The target was tungsten-containing formylmethanofuran dehydrogenase 2 subunit G, from Euryarchaeota.

Target sequence: MVKIVIHEERCHGCGNCVIACPVNACNSPNVWGGKGPEDGEDVVIKVVNGTVSVINEDLCEACMTCELACPVDAIEIKT

Starting minibinder sequence: GWRIIAYIQHVAIDKDGKREYYDYDFDVTGDSIIDAFRNFARAMKEETKDDFESIAELGYTIEQNSNEKILEEN

Here is the predicted structure of the unmutated complex.
Amino acid sequence: MVKIVIHEERCHGCGNCVIACPVNACNSPNVWGGKGPEDGEDVVIKVVNGTVSVINEDLCEACMTCELACPVDAIEIKT
Amino acid sequence: GWRIIAYIQHVAIDKDGKREYYDYDFDVTGDSIIDAFRNFARAMKEETKDDFESIAELGYTIEQNSNEKILEEN
């Protein structure tokens, strides 16, 4: 079981975690096309109003790329 | 192997409200799709420092990447 913890007060909305997530990339062509995920796409995380939000926690495969990508340590994956 | 080629632009707002443009180029590989993504993530963190006030816009273009087909050129 995977839990995604967001420290929203640290997040600046840079989007590194969103584009680093292979599940996001696989499920959303817009992540790789420079627009980010659209509504209704099966993505794990998405930047909403300047802060990363968890969209589909069950899709997370615990690859840890989002933690590795974040310059301010705003996202943590707990297994 | 797997290869990710990406161009990322951050539009940052400094404390004076001035827009600053930061461009980053990435070309990373890995033995697996996950390894390639981990190398990509590390490179992004290294280039995206925490010395900005905020990010107003995120623009990026990613070329020649896929979860399974990044090594084939058309």

All structures and outcomes described here were computed, not measured by experiment.

## Variant M44→F

M44, in the binder's helix, lay against target N16, I19 and A20. With M44→F, the design was predicted to be a far poorer binder than the running best, then the starting sequence. No reliable pose emerged, suggesting that a rigid ring could not fit where flexible methionine had.

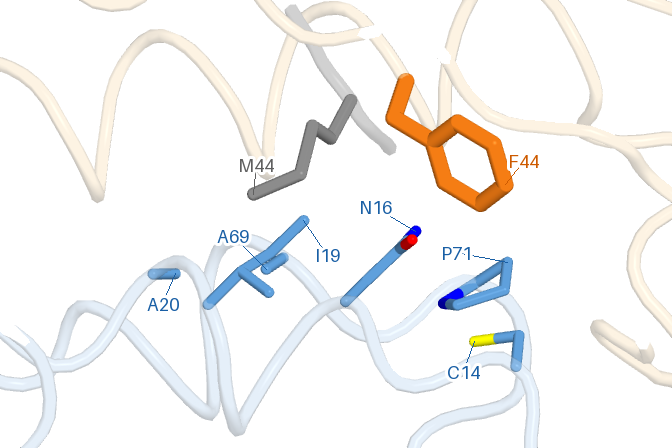
M44→F superimposed on the earlier pose, with the old side chain gray, the new one orange, and target residues, including N16, I19 and A20, blue. Dashes in these pictures mark polar contacts in a single prediction; a bond that most other predictions lack is treated as absent in the text.

## Variant F40→M

One helical turn away, binder F40 contacted target I19 and W32. Predicted affinity after F40→M was similar to that of the running best, which was retained. Methionine only grazed target I19, A20 and W32. Binder Y60 and I62 gained contacts while M44 and F52 each lost one, changes that may have balanced out.

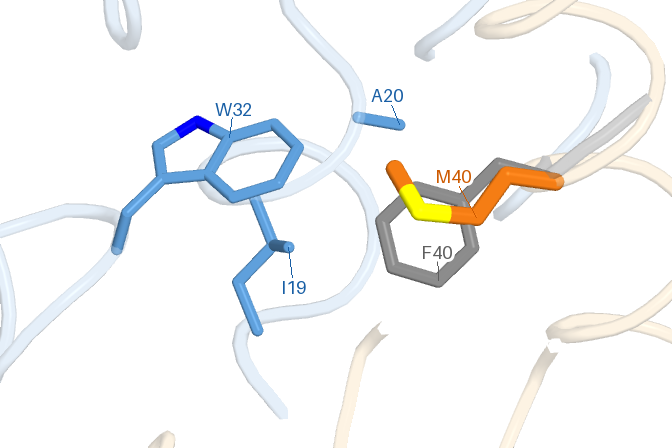
F40→M beside target I19, A20 and W32.

## Variant L58→M

Binder loop residue L58 had no persistent contact with the target. In terms of modelled binding, L58→M was neither a gain nor a loss, and it was not kept. Methionine reached target C14, but this contact apparently added little.

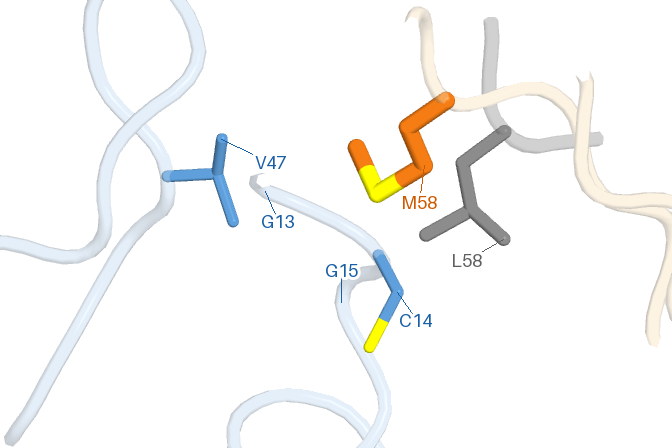
L58→M with target G13, C14, G15 and V47.

## Variant A56→P

A56, in the same binder loop, also lacked a stable target contact. The A56→P variant was predicted to bind more tightly and became the running best. Proline made no lasting contact either, and binder F52 lost its packing against target H12, so the contacts did not explain the gain. Proline restricts the backbone and may have favored a useful loop shape.

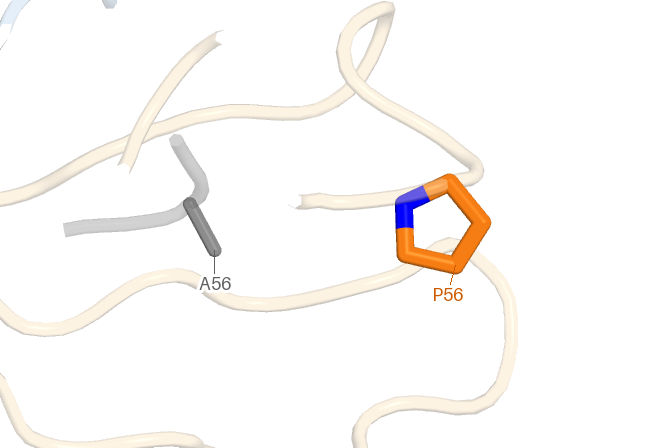
A56→P, with the old binder superimposed on the new pose and no target residue near enough to draw.

## Variant F40→L/N67→Q

In the new running best, binder F40 only brushed target I19, and N67, in the binder's third strand, scarcely reached target G33. F40→L/N67→Q left the predicted hold about as it was, and the pair was dropped. Leucine had no stable contact, while Q67 formed a backbone hydrogen bond with target G34. Binder F52 gained target H12 and V72, and binder M44 lost target A20. The effects of the two mutations could not be separated.

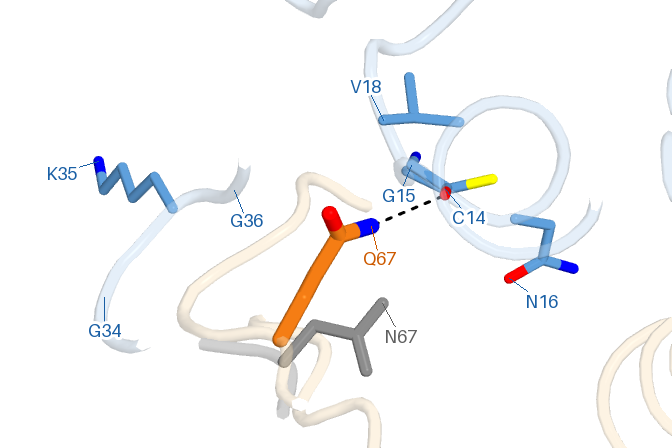
N67→Q near target G34, K35 and G36, with the old binder superimposed on the new pose.

## Variant R38→W

R38, in the binder's helix, hydrogen-bonded to the backbone of target C63 and rested on target L68. When R38→W was applied, computed binding stayed flat, and arginine was retained. Tryptophan, also a hydrogen-bond donor, preserved both interactions and added target T65, which may explain the tolerance. Elsewhere, binder K69 gained a backbone hydrogen bond with target W32, while binder I34 left target P22.

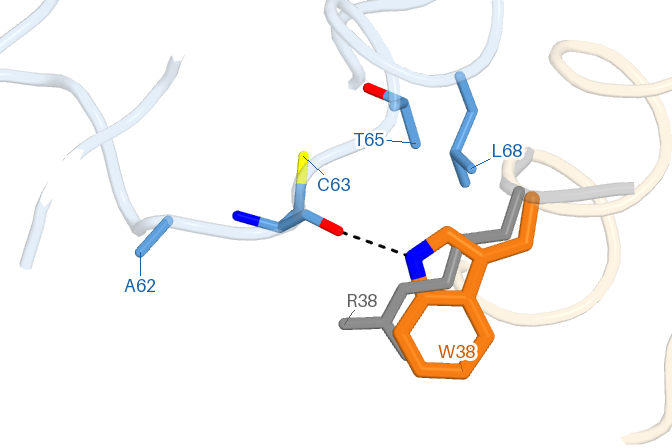
R38→W with target A62, C63, T65 and L68.

## Variant N67→L

Binder N67 made only glancing contact with target G33. With N67→L, the binder was expected to be on par with the running best, which stood. Leucine found no regular partner, so its hydrophobic surface presumably went unused.

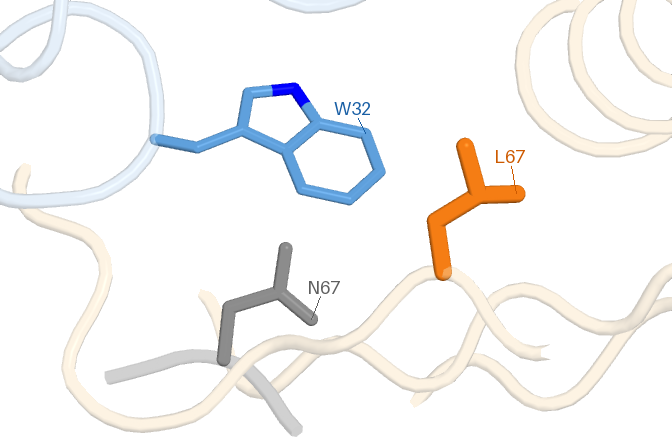
N67→L near target W32, with the old binder superimposed on the new pose.

## Variant R42→K

R42, in the binder's helix, leaned against target L68. Expected affinity was similar after R42→K, and the mutation was not adopted. Lysine kept the contact, probably because both residues offer an aliphatic stem to leucine.

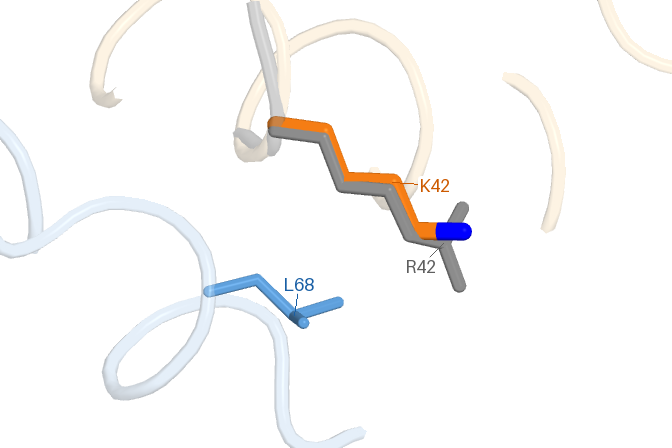
R42→K beside target L68.

## Variant L58→N

In the running best, binder L58 now lay against target H12. L58→N was neither an advance nor a setback in predicted binding and was set aside. Asparagine gave up the contact, suggesting, together with L58→M, that this loop side chain contributed little.

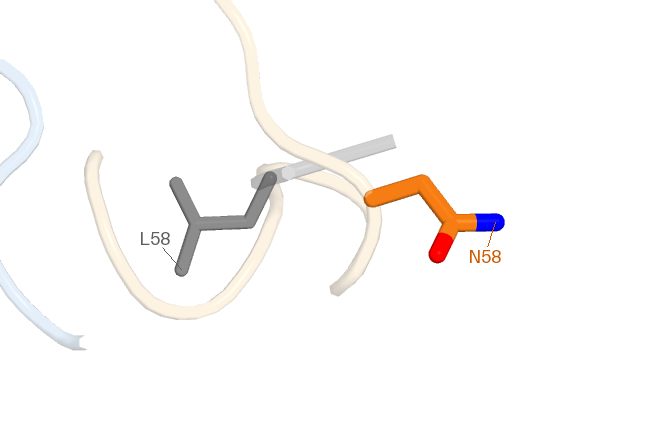
L58→N, with the old binder superimposed on the new pose and no target residue within drawing range.

## Variant A41→W/Y60→N

The binder's helical A41 sat against target T65, L68 and A69, while its loop residue Y60 skimmed target H12. The A41→W/Y60→N variant was expected to bind far more loosely than the running best and was discarded. It could not be placed reliably on the target. Crowding by tryptophan was a plausible cause, although this pair alone could not exclude an effect of losing tyrosine.

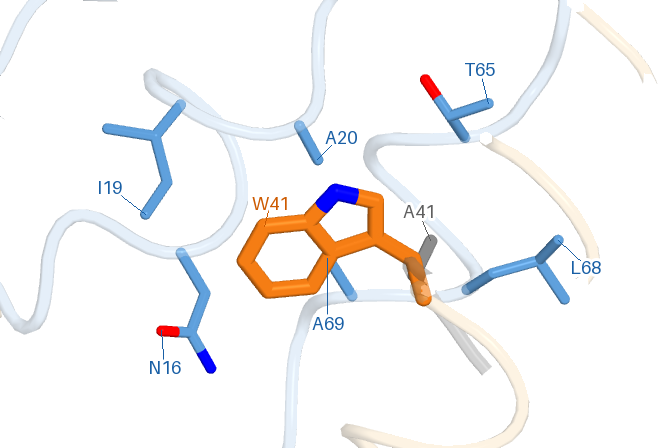
A41→W among target residues including T65, L68 and A69.

## Variant R42→D/K49→L

On the binder's helix, R42 contacted target L68 and K49 contacted target P71. R42→D/K49→L left the modelled hold essentially unchanged, and neither mutation was kept. The shorter aspartate scarcely reached target L68, while leucine maintained the proline contact. The two positive charges therefore seemed dispensable, at least when replaced together.

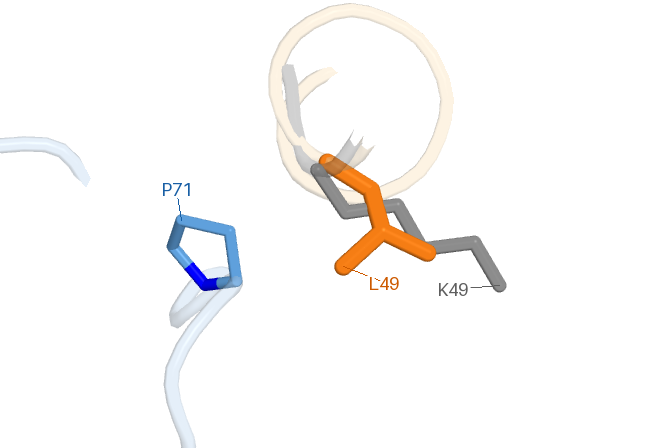
K49→L beside target P71.

## Variant A41→W

Binder A41, nestled against target T65, L68 and A69, was next mutated alone. With A41→W applied, predicted binding fell steeply, and the running best stood. Again no dependable pose was found. This mutation was thus sufficient for a large loss, probably because an indole ring could not fit where a methyl group met the target helix.

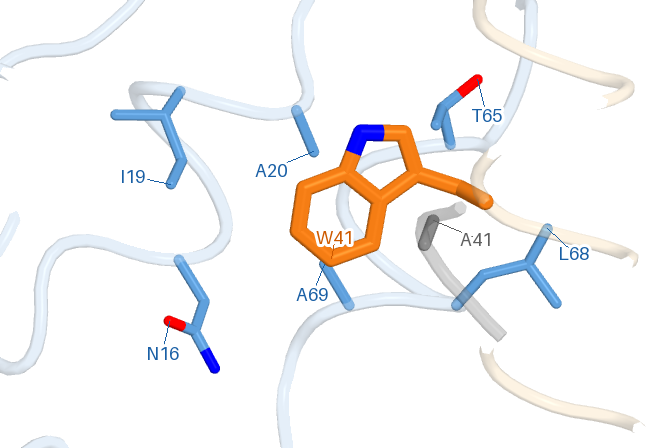
A41→W with target N16, I19, A20, T65, L68 and A69.

## Variant E68→I

E68, in the binder's third strand, had only marginal contact with target G33. E68→I was predicted to make a better binder, and this variant became the running best. Isoleucine packed against target I19 and W32 and formed a backbone hydrogen bond with the latter. Further hydrogen bonds linked binder H10 and Q64 to the backbone of target C14, and binder Y60 to target H12. A hydrophobic, strand-favoring residue plausibly suited this nonpolar patch better than a carboxylate and helped seat the whole strand.

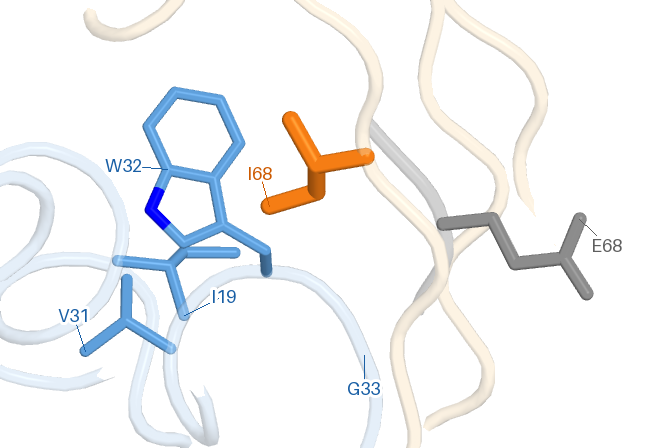
E68→I with target I19, V31, W32 and G33.

## Variant K49→R/F52→Q

In the binder's helix, K49 touched target P71, and F52 touched target C14 and P71. Predicted affinity was higher for K49→R/F52→Q, and both mutations were carried forward. Arginine only brushed target P71, while glutamine kept both of phenylalanine's partners. These contacts did not account for the gain, and neither mutation could be credited alone.

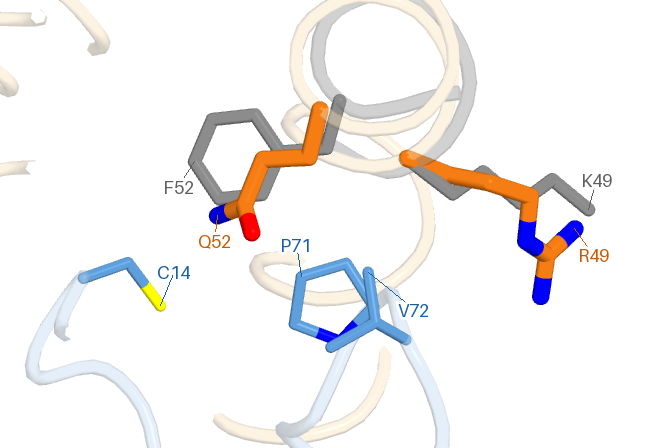
K49→R/F52→Q with target C14, P71 and V72.

## Variant H10→V

H10, in the binder's first strand, rested on target C14 and hydrogen-bonded to its backbone and to target N16. In terms of computed binding, H10→V was a large step backward, so histidine stayed. Valine made no sustained contact. Binder Y60 and I62 lost their hydrogen bonds to target H12, and binder I4 left target W32, although binder I34 and I55 gained contacts. Histidine's hydrogen bonds, which a valine side chain cannot form, may have anchored the surrounding interface.

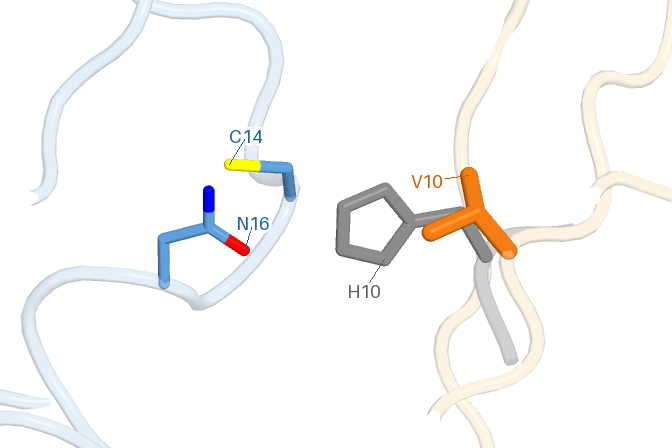
H10→V beside target C14 and N16.

## Variant I8→Y/T61→L

The binder's first-strand I8 contacted target I19, and its third-strand T61 contacted target G50. The I8→Y/T61→L variant was modelled as a much looser binder than the running best and was rejected. Tyrosine kept target I19 and hydrogen-bonded to target N16; leucine met target G13 and C14 and formed a backbone hydrogen bond with target H12. Binder E63 also gained a salt bridge with target K35. However, binder F37, F40 and Y60 lost interactions with target A25, I19 and H12, respectively. Either larger side chain might have shifted the binder at a cost that the new contacts did not repay.

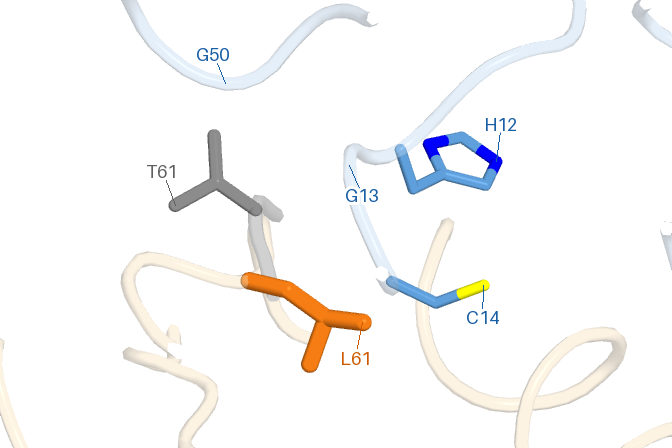
T61→L with target H12, G13, C14 and G50.

## The final design and the target's preferences

The best design overall carried K49→R/F52→Q/A56→P/E68→I. It was predicted to bind far better than the starting design, with a confidently modelled interface.

Final sequence: GWRIIAYIQHVAIDKDGKREYYDYDFDVTGDSIIDAFRNFARAMKEETRDDQESIPELGYTIEQNSNIKILEEN

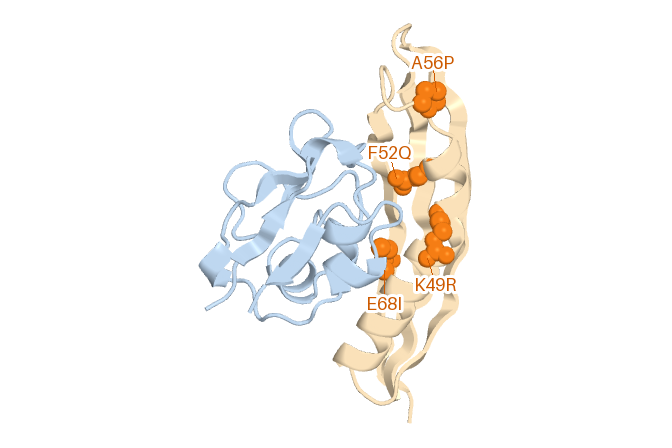
The final complex, with the target pale blue, the binder pale orange, and side chains that differ from the start shown as orange spheres.

The predictions favored a binder helix that presented closely fitted nonpolar side chains to target I19, A20, L68 and A69, notably a small alanine at binder position 41 and a flexible methionine at 44. Large aromatics at either position were strongly disfavored. Binder F37 covered target A20, C21, P22, A25 and W32, binder K45 formed a salt bridge with target D73, and binder T48 hydrogen-bonded to target N16, although these three were never mutated.

Along the binder's strands, the predictions favored a hydrogen-bonding histidine at position 10, facing target C14 and N16, and a hydrophobic isoleucine at 68, facing target I19 and W32. Backbone hydrogen bonds from binder I62, S66 and I68 tied the third strand to target loops. Proline at binder position 56 and the R49/Q52 pair were also preferred, for less evident reasons, whereas the substitutions tried at 38, 40, 42, 58 and 67 made little difference. Besides bulk at 41 and 44, the predictions argued against removing the polar side chain at 10 and against enlarging 8 and 61 together, even where this created new contacts.